Researcher: The target is a glycosyltransferase family 32 protein from Klebsiella pneumoniae, possibly just one domain of it, and the binder is a nanobody.

Target sequence: MIPKIIHCIWLGGRELPALERKCIESWSIYNPDYKVIIWDEKNLVINDPEYNSAYEKKQWAYCADLARMKILYEYGGFYLDTDMEAIASFDNLLSYSFFAGKEDDEMINGAILGAEKDMNLYFLFMKK

Starting nanobody, numbered sequentially along the chain: QVQLVESGGGVVQPGRSLRLSCAASGSDFPLNGMGWYRQAPGKQRELVASIEILFGGTNYADSVKGRFTISRDNSKNTMYLQMNSLKPEDTAVYYCYARALTGTVPPGTEPDKYWGQGTQVTVSS

Modelled complex:
């Protein structure tokens, strides 16, 4: 089962804008027994040359792409972008081993992911 | 909360090996990092080795580099410190340590620190 943990990543040191705060609050409103982890520079420890280079270049989306795969592999749970609003409980998704939202029929956008621990999801986001 | 249980300490002669174990239990909290500190009598507690959870990156004190190896098992619930070529100056109480994110974690939150009870390692002739 997918663990009852919701992850998101917020880098760059800025305060969360009001919209993102409301979105994150909605996760707890609809999923009150889930843990919500907001990963930032204070608690996200990554010592990797590719990540460090992206971080120095302020490529926040690329940093999030790299980090969320490691986070989901290690802990499982759900990953949401901070601008995603919950409108229902995720409890019906817990029986999946993996689930992903689509941007269109041919693309996984990664705005919402769910996985059990130890699932290798790297191949889903590799590009040619 | 997170509970850490150390084992594997003891008395050994110089040049021998020991393997310390630390089992983490309690809850499904994300562990952020784990490691070993040691404290010899009359000295301050010092970092021996640490491991980053997400990438598995390791860090060692200069005094143990090349002799000690930190690792985690495949289940990820037990951390080890393999201590080879032990010296009398390695004599200390060794403490398992972990950082974890507990509950809902707003931005700017440092991980909580957890300590084991310590296990004695004595290296003497």
């Amino acid at each position: 089962m997918i663990p009852k943990i919701i992850h998101c990543i917020w880098l760059g040191g800025r305060e969360l804008p009001a919209l993102e705060r409301k979105c994150i609050e909605s996760w707890s409103i609809y999923n009150p027994d889930y843990k919500v982890i907001i990963w930032d520079e204070k608690n996200l420890v990554i010592n990797d040359p590719e990540y460090n280079s992206a971080y120095e270049k302020k490529q926040w989306a690329y940093c999030a792409d790299l980090a969320r795969m490691k986070i989901l592999y290690e802990y499982g749970g759900f990953y949401l972008d901070t601008d995603m609003e919950a409108i229902a409980s995720f409890d019906n998704l817990l029986s999946y081993s993996f689930f992903a939202g689509k941007e269109d029929d041919e693309m996984i956008n990664g705005a919402i992911l769910g996985a059990e621990k130890d699932m290798n999801l790297y191949f889903l986001f590799m590009k040619k | 909360q997170v509970q850490l249980v150390e084992s594997g300490g003891g008395v050994v002669q110089p040049g021998r090996s020991l393997r310390l174990s630390c089992a983490a239990s309690g809850s499904d909290f994300p562990l952020n990092g784990m490691g070993w500190y040691r404290q010899a009598p009359g000295k301050q507690r010092e970092l021996v080795a640490s491991i980053e959870i997400l990438f598995g990156g390791t860090n060692y004190a200069d005094s143990v580099k090349g002799r000690f190896t930190i690792s985690r098992d495949n289940s990820k619930n037990t951390m080890y410190l393999q201590m080879n070529s032990l010296k009398p100056e390695d004599t200390a109480v060794y403490y398992c340590y972990a950082r974890a994110l507990t509950g809902t974690v707003p931005p700017g939150t440092e991980p909580d620190k957890y300590w084991g009870q310590g296990t004695q390692v004595t290296v003497s002739s």

Where is the site?

Modeller: It spans the target's strand from Lys35 to Trp39, the following loop through Asp48, and a helix bearing Lys70, Glu74 and Tyr75. All structures and binding effects here are computed, not measured, and may be mistaken.

Researcher: The first trial is Thr104→Leu, in the binder's CDR3. What happens?

Modeller: It is expected to hurt. Thr104 rests against the target's Val36 and hydrogen-bonds to its backbone. Leucine has no hydroxyl, which may cost that bond, but the variant has no reliable pose to check.

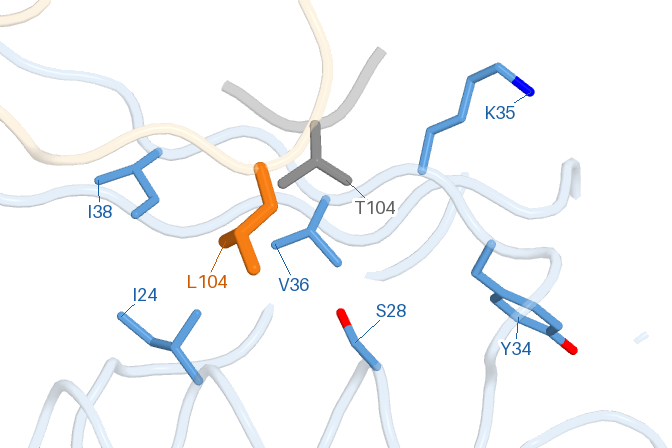
Thr104→Leu near the target's Lys35, Val36 and Ile38, with the old side chain gray, the new one orange and target residues blue. Dashes in these pictures mark polar contacts in a single prediction; only those that persist from model to model count as bonds in the text.

Researcher: What about Asn32→Asp in CDR1 with Leu54→Phe in CDR2?

Modeller: The pair is predicted to be strongly deleterious. Asn32 hydrogen-bonds to the target's Asn43 backbone, while Leu54 nestles against the helix at Lys70, Ile71, Glu74 and Tyr75. Added charge or added bulk could be responsible, but the variant's placement is too uncertain to say.

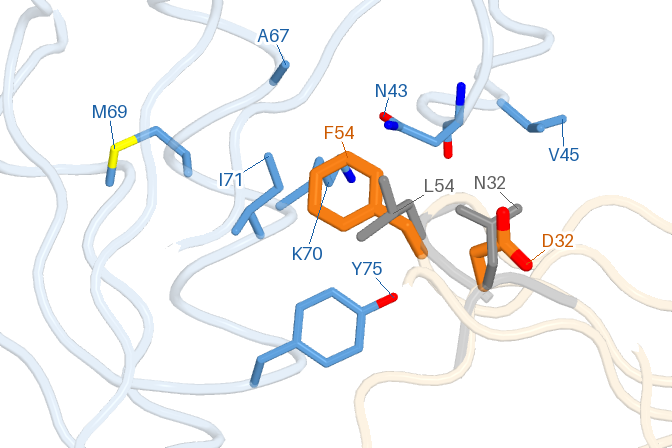
Asn32→Asp and Leu54→Phe, overlaid on the earlier pose, near the target's Asn43, Lys70, Ile71 and Tyr75.

Researcher: And Leu101→Asn, in CDR3?

Modeller: That is predicted to be neutral, so leucine stays. Leu101 lies against the target's Ile37, Trp39 and Asn43. Asparagine only grazes them, and the binder's Thr109 loses its backbone hydrogen bond to Asn43. Apparently, close packing here is dispensable.

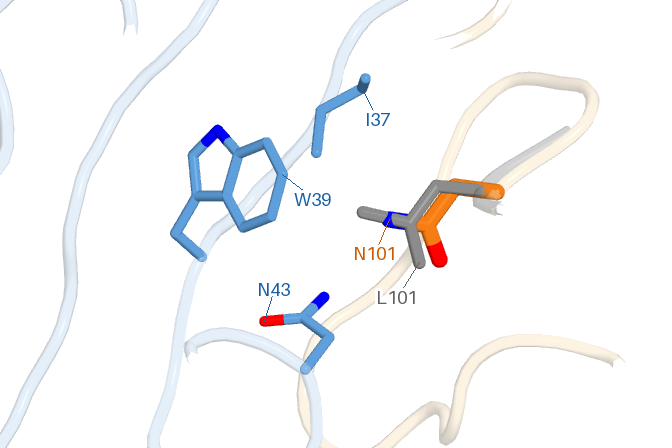
Leu101→Asn beside the target's Ile37, Trp39 and Asn43.

Researcher: How does Leu101→Phe fare with Val105→Ile, also in CDR3?

Modeller: Together they are expected to hurt. Val105 pairs backbone to backbone with the target's Val36 and Ile38, and touches Ile37, as Leu101 does. Larger side chains might crowd this strand, though no dependable pose emerges and neither edit can be singled out.

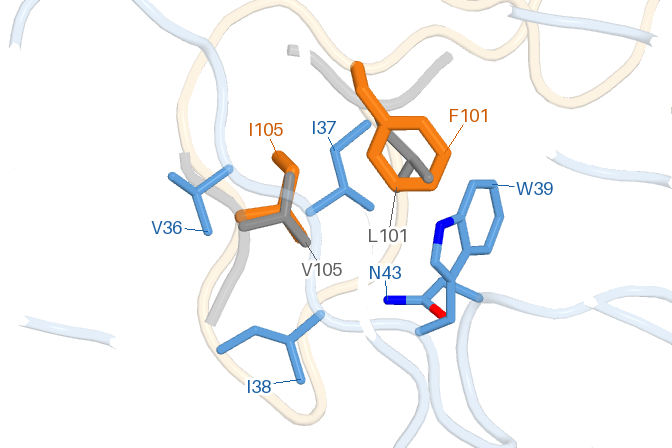
Leu101→Phe and Val105→Ile along the target's Val36 to Trp39.

Researcher: What of Glu52→Tyr in CDR2 with Pro106→Ile in CDR3?

Modeller: This combination is predicted to be deleterious. Glu52 leans on the target's Val45 and hydrogen-bonds to the Asn47 backbone, whereas Pro106 just brushes Ile38. Losing that bond or proline's rigidity could matter, but the new contacts are unresolved.

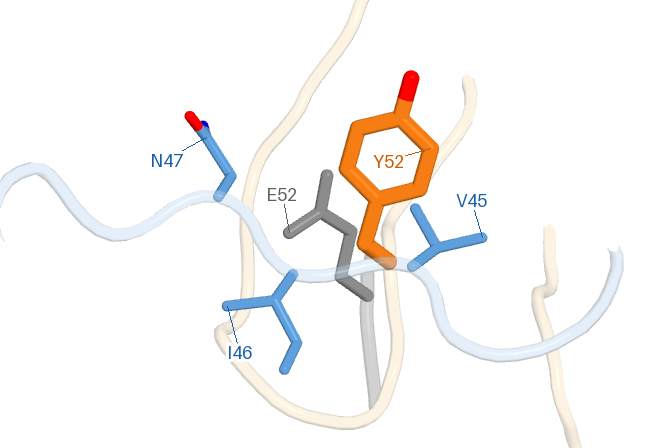
Glu52→Tyr near the target's Val45, Ile46 and Asn47.

Researcher: And Leu31→Met, in CDR1?

Modeller: It is expected to hurt. Leu31 hydrogen-bonds to the target's Tyr75 through its backbone, which methionine could do too. The variant cannot be placed with confidence, and the contacts offer no explanation.

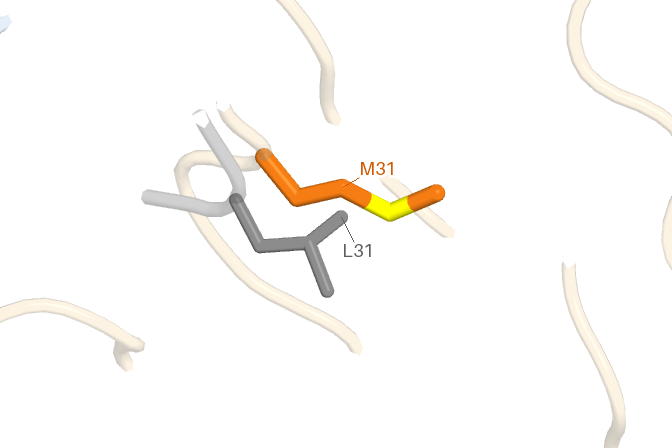
Leu31→Met, with no target residue near enough to draw.

Researcher: What comes of Ile53→Arg in CDR2 with Thr109→Trp in CDR3?

Modeller: They are expected to hurt badly. Ile53 sits against the target's Glu74 and Tyr75, and Thr109's backbone bonds to Asn43. Arginine might seem a partner for Glu74, but no trustworthy pose supports that. Either larger side chain could be hard to accommodate.

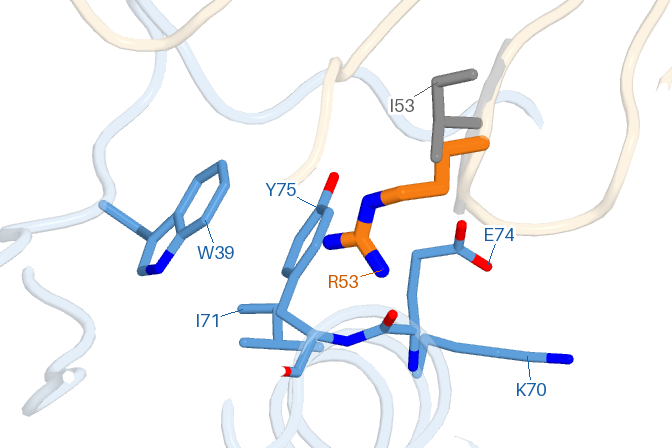
Ile53→Arg, superimposed on the earlier pose, near the target's Lys70, Glu74 and Tyr75.

Researcher: What does Asn32→Val do in CDR1?

Modeller: It is predicted to be strongly beneficial, making this the best design so far. The hydrogen bond to the target's Asn43 backbone gives way to packing against Trp39. A compact nonpolar group probably suits that ring better than a polar one, which must shed water to approach it.

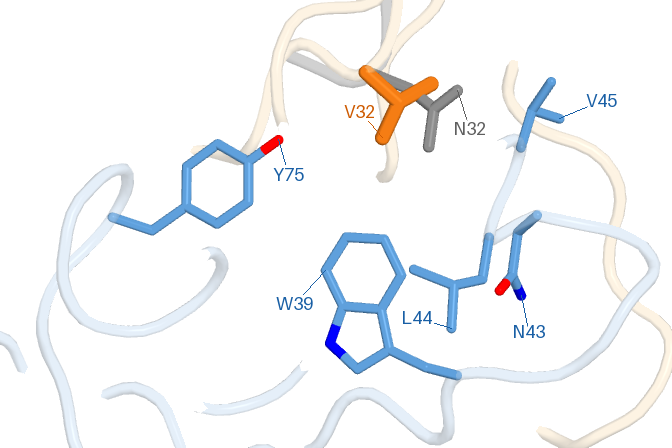
Asn32→Val among the target's Trp39, Asn43 and Val45.

Researcher: Building on that, what about its neighbour, Gly33→Gln?

Modeller: This is expected to help, and it carries forward. Glycine has no stable contact, while glutamine reaches the target's Val45, which the binder's Val32 now touches too. Covering that nonpolar side chain seems to outweigh losses elsewhere: the binder's Asp28 gives up a backbone hydrogen bond to Lys35, and its Pro30 leaves Trp39.

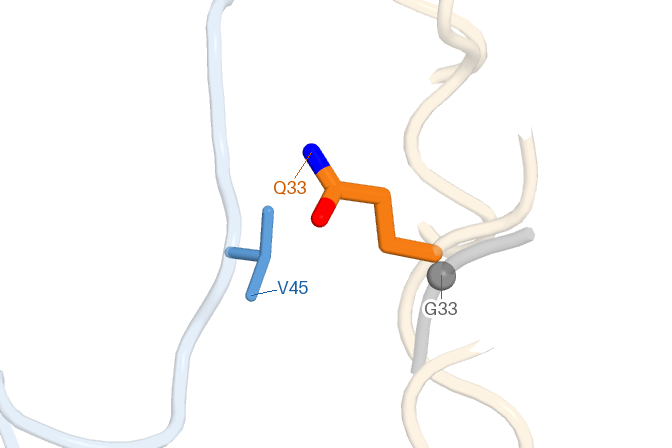
Gly33→Gln beside the target's Val45.

Researcher: How about Val105→Met with Gly108→Met, both in CDR3?

Modeller: The prediction is deleterious. Met105 loses valine's backbone pairing with the target's Val36 and Ile38, along with its Ile37 contact. Met108 merely skims Ile38 and Asn43, where glycine's backbone bonds to Asp40. The binder's Asp28 regains its bond to Lys35, but CDR3 appears to loosen from the strand.

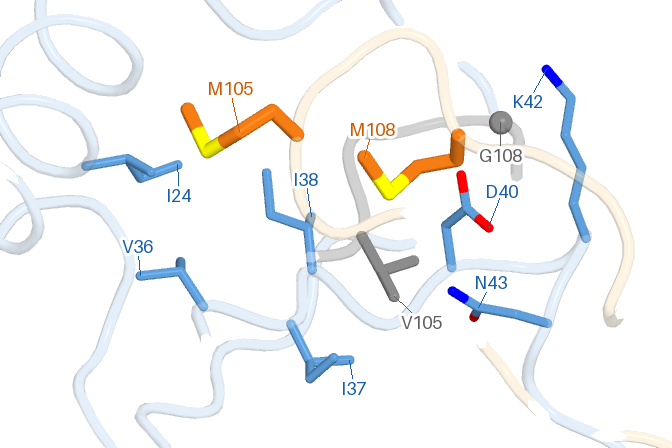
Val105→Met and Gly108→Met near the target's Val36, Ile38, Asp40 and Asn43.

Researcher: And Leu101→Phe alone?

Modeller: It is expected to hurt. In the best design so far, Leu101 touches the target's Trp39 and Asn43. Phenylalanine keeps these and adds Ile37, so the contacts do not explain the result. Since asparagine is tolerated earlier, the ring may simply be too bulky.

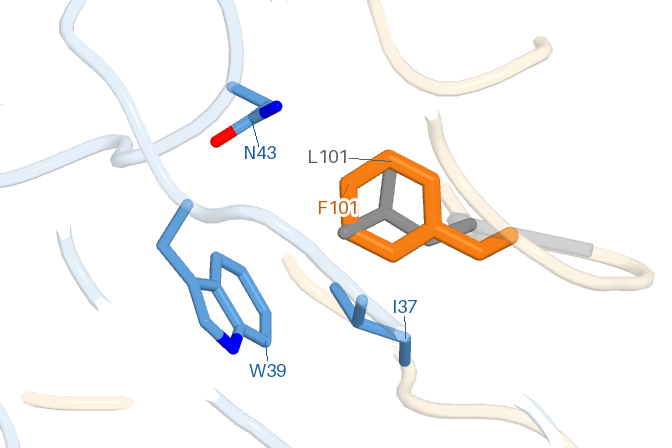
Leu101→Phe beside the target's Ile37, Trp39 and Asn43.

Researcher: What about Val105→Phe with Glu110→Leu, in CDR3?

Modeller: That pair is predicted to be severely deleterious. Phe105 makes only glancing contact with the target's Val36 and Ile38, losing the backbone bonds. Leu110 still meets Lys42, but without glutamate's complementary charge. Either loss could contribute, and added packing from CDR1 and CDR2 does not compensate.

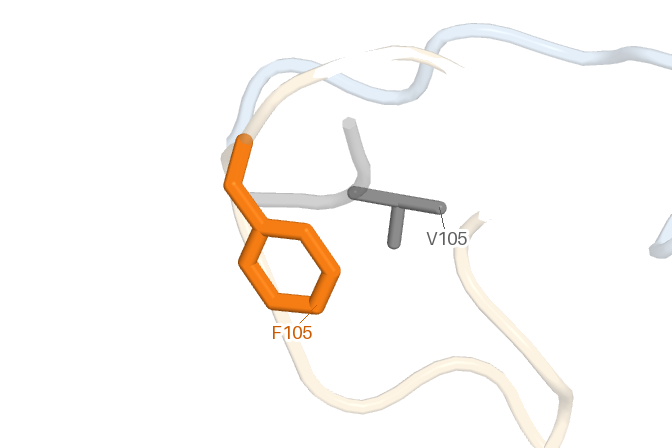
Val105→Phe, with the old binder overlaid on the new pose and no target residue near enough to draw.

Researcher: And Pro30→Ile in CDR1 with Pro107→Ala in CDR3?

Modeller: The pair is predicted to be beneficial, and both join the best design so far. Ile30 keeps proline's contacts with the target's Ile37 and Tyr75 and adds Trp39, while the binder's Ile53 picks up Tyr75. Ala107 retains Ile38 but gives up Leu16. Fuller coverage of the hydrophobic patch is a plausible cause, though the edits' contributions cannot be separated.

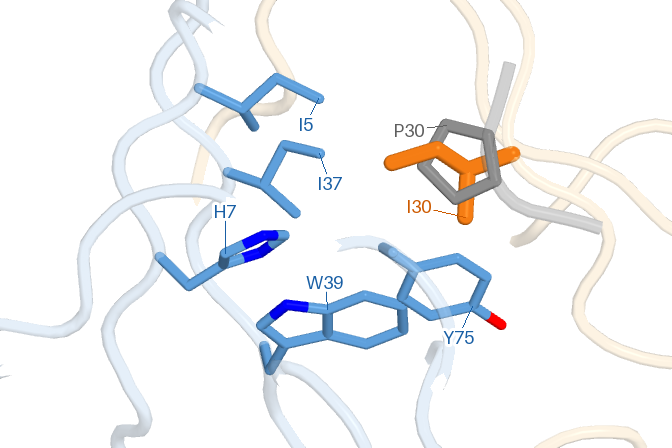
Pro30→Ile near the target's Ile37, Trp39 and Tyr75.

Researcher: What does Phe55→Arg do in CDR2?

Modeller: It is expected to hurt a great deal. Phe55 lies among the target's Ile46, Asp48, Tyr51, Leu66 and Lys70. Arginine forms a salt bridge with Asp48 and a hydrogen bond to the Asn47 backbone, but abandons the hydrophobic contacts and brings positive charge near Lys70. The binder's Gln33 and Glu52 also lose Val45 and Ile46, respectively. The polar gains seem a poor trade for that packing.

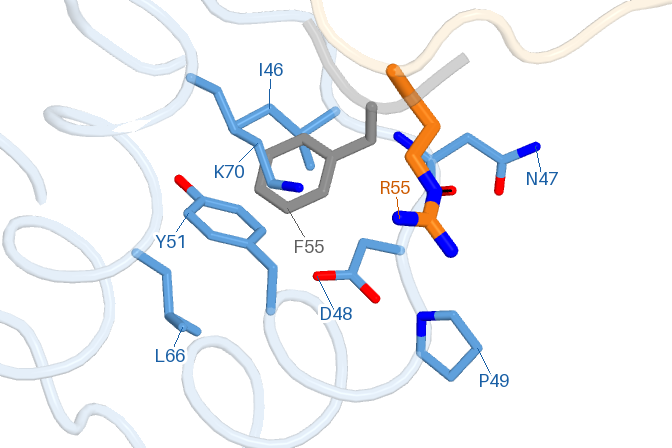
Phe55→Arg among the target's Ile46, Asn47, Asp48, Tyr51, Leu66 and Lys70.

Researcher: And Ile30→Phe in CDR1 with Gly57→Gln in CDR2?

Modeller: They are predicted to be neutral together, so neither is kept. Phe30 trades the target's Trp39 for Ile5 while holding Ile37 and Tyr75. Gln57 settles against Asn47 and Asp48, where glycine hardly reaches Asn47, and the binder's Ile53 loses Tyr75. The gains and losses may cancel.

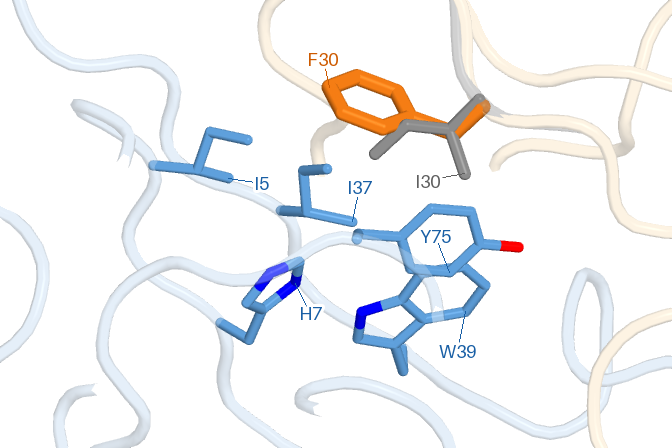
Ile30→Phe near the target's Ile5, Ile37, Trp39 and Tyr75.

Researcher: Which design is best overall?

Modeller: The one carrying Pro30→Ile, Asn32→Val, Gly33→Gln and Pro107→Ala. It has a confidently modelled interface and is predicted to bind far better than the start.

Final sequence: QVQLVESGGGVVQPGRSLRLSCAASGSDFILVQMGWYRQAPGKQRELVASIEILFGGTNYADSVKGRFTISRDNSKNTMYLQMNSLKPEDTAVYYCYARALTGTVPAGTEPDKYWGQGTQVTVSS

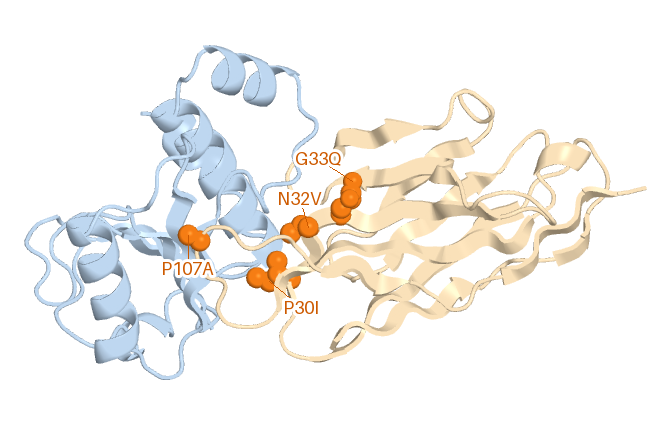
The final complex, with the target pale blue, the binder pale orange and side chains that differ from the start as orange spheres.

Researcher: So what does this target want from a binder?

Modeller: The predictions favor covering the target's Ile37, Trp39, Val45 and Tyr75 with CDR1: a hydrophobic residue at 30, a compact nonpolar one at 32, and glutamine over glycine at 33. In CDR2, they favor Phe55 in its largely hydrophobic pocket, with Ile53 and Leu54 against the helix, where the framework's Arg72 forms a salt bridge with the target's Glu74. In CDR3, they favor keeping Thr104, Val105, Gly108 and Thr109, whose hydrogen bonds run along the target from Val36 to Asn43.

They argue against arginine at binder position 55, phenylalanine at 101, leucine at 104 and methionine at 31. Enlarging Val105 also looks risky, although it is only ever changed alongside another edit.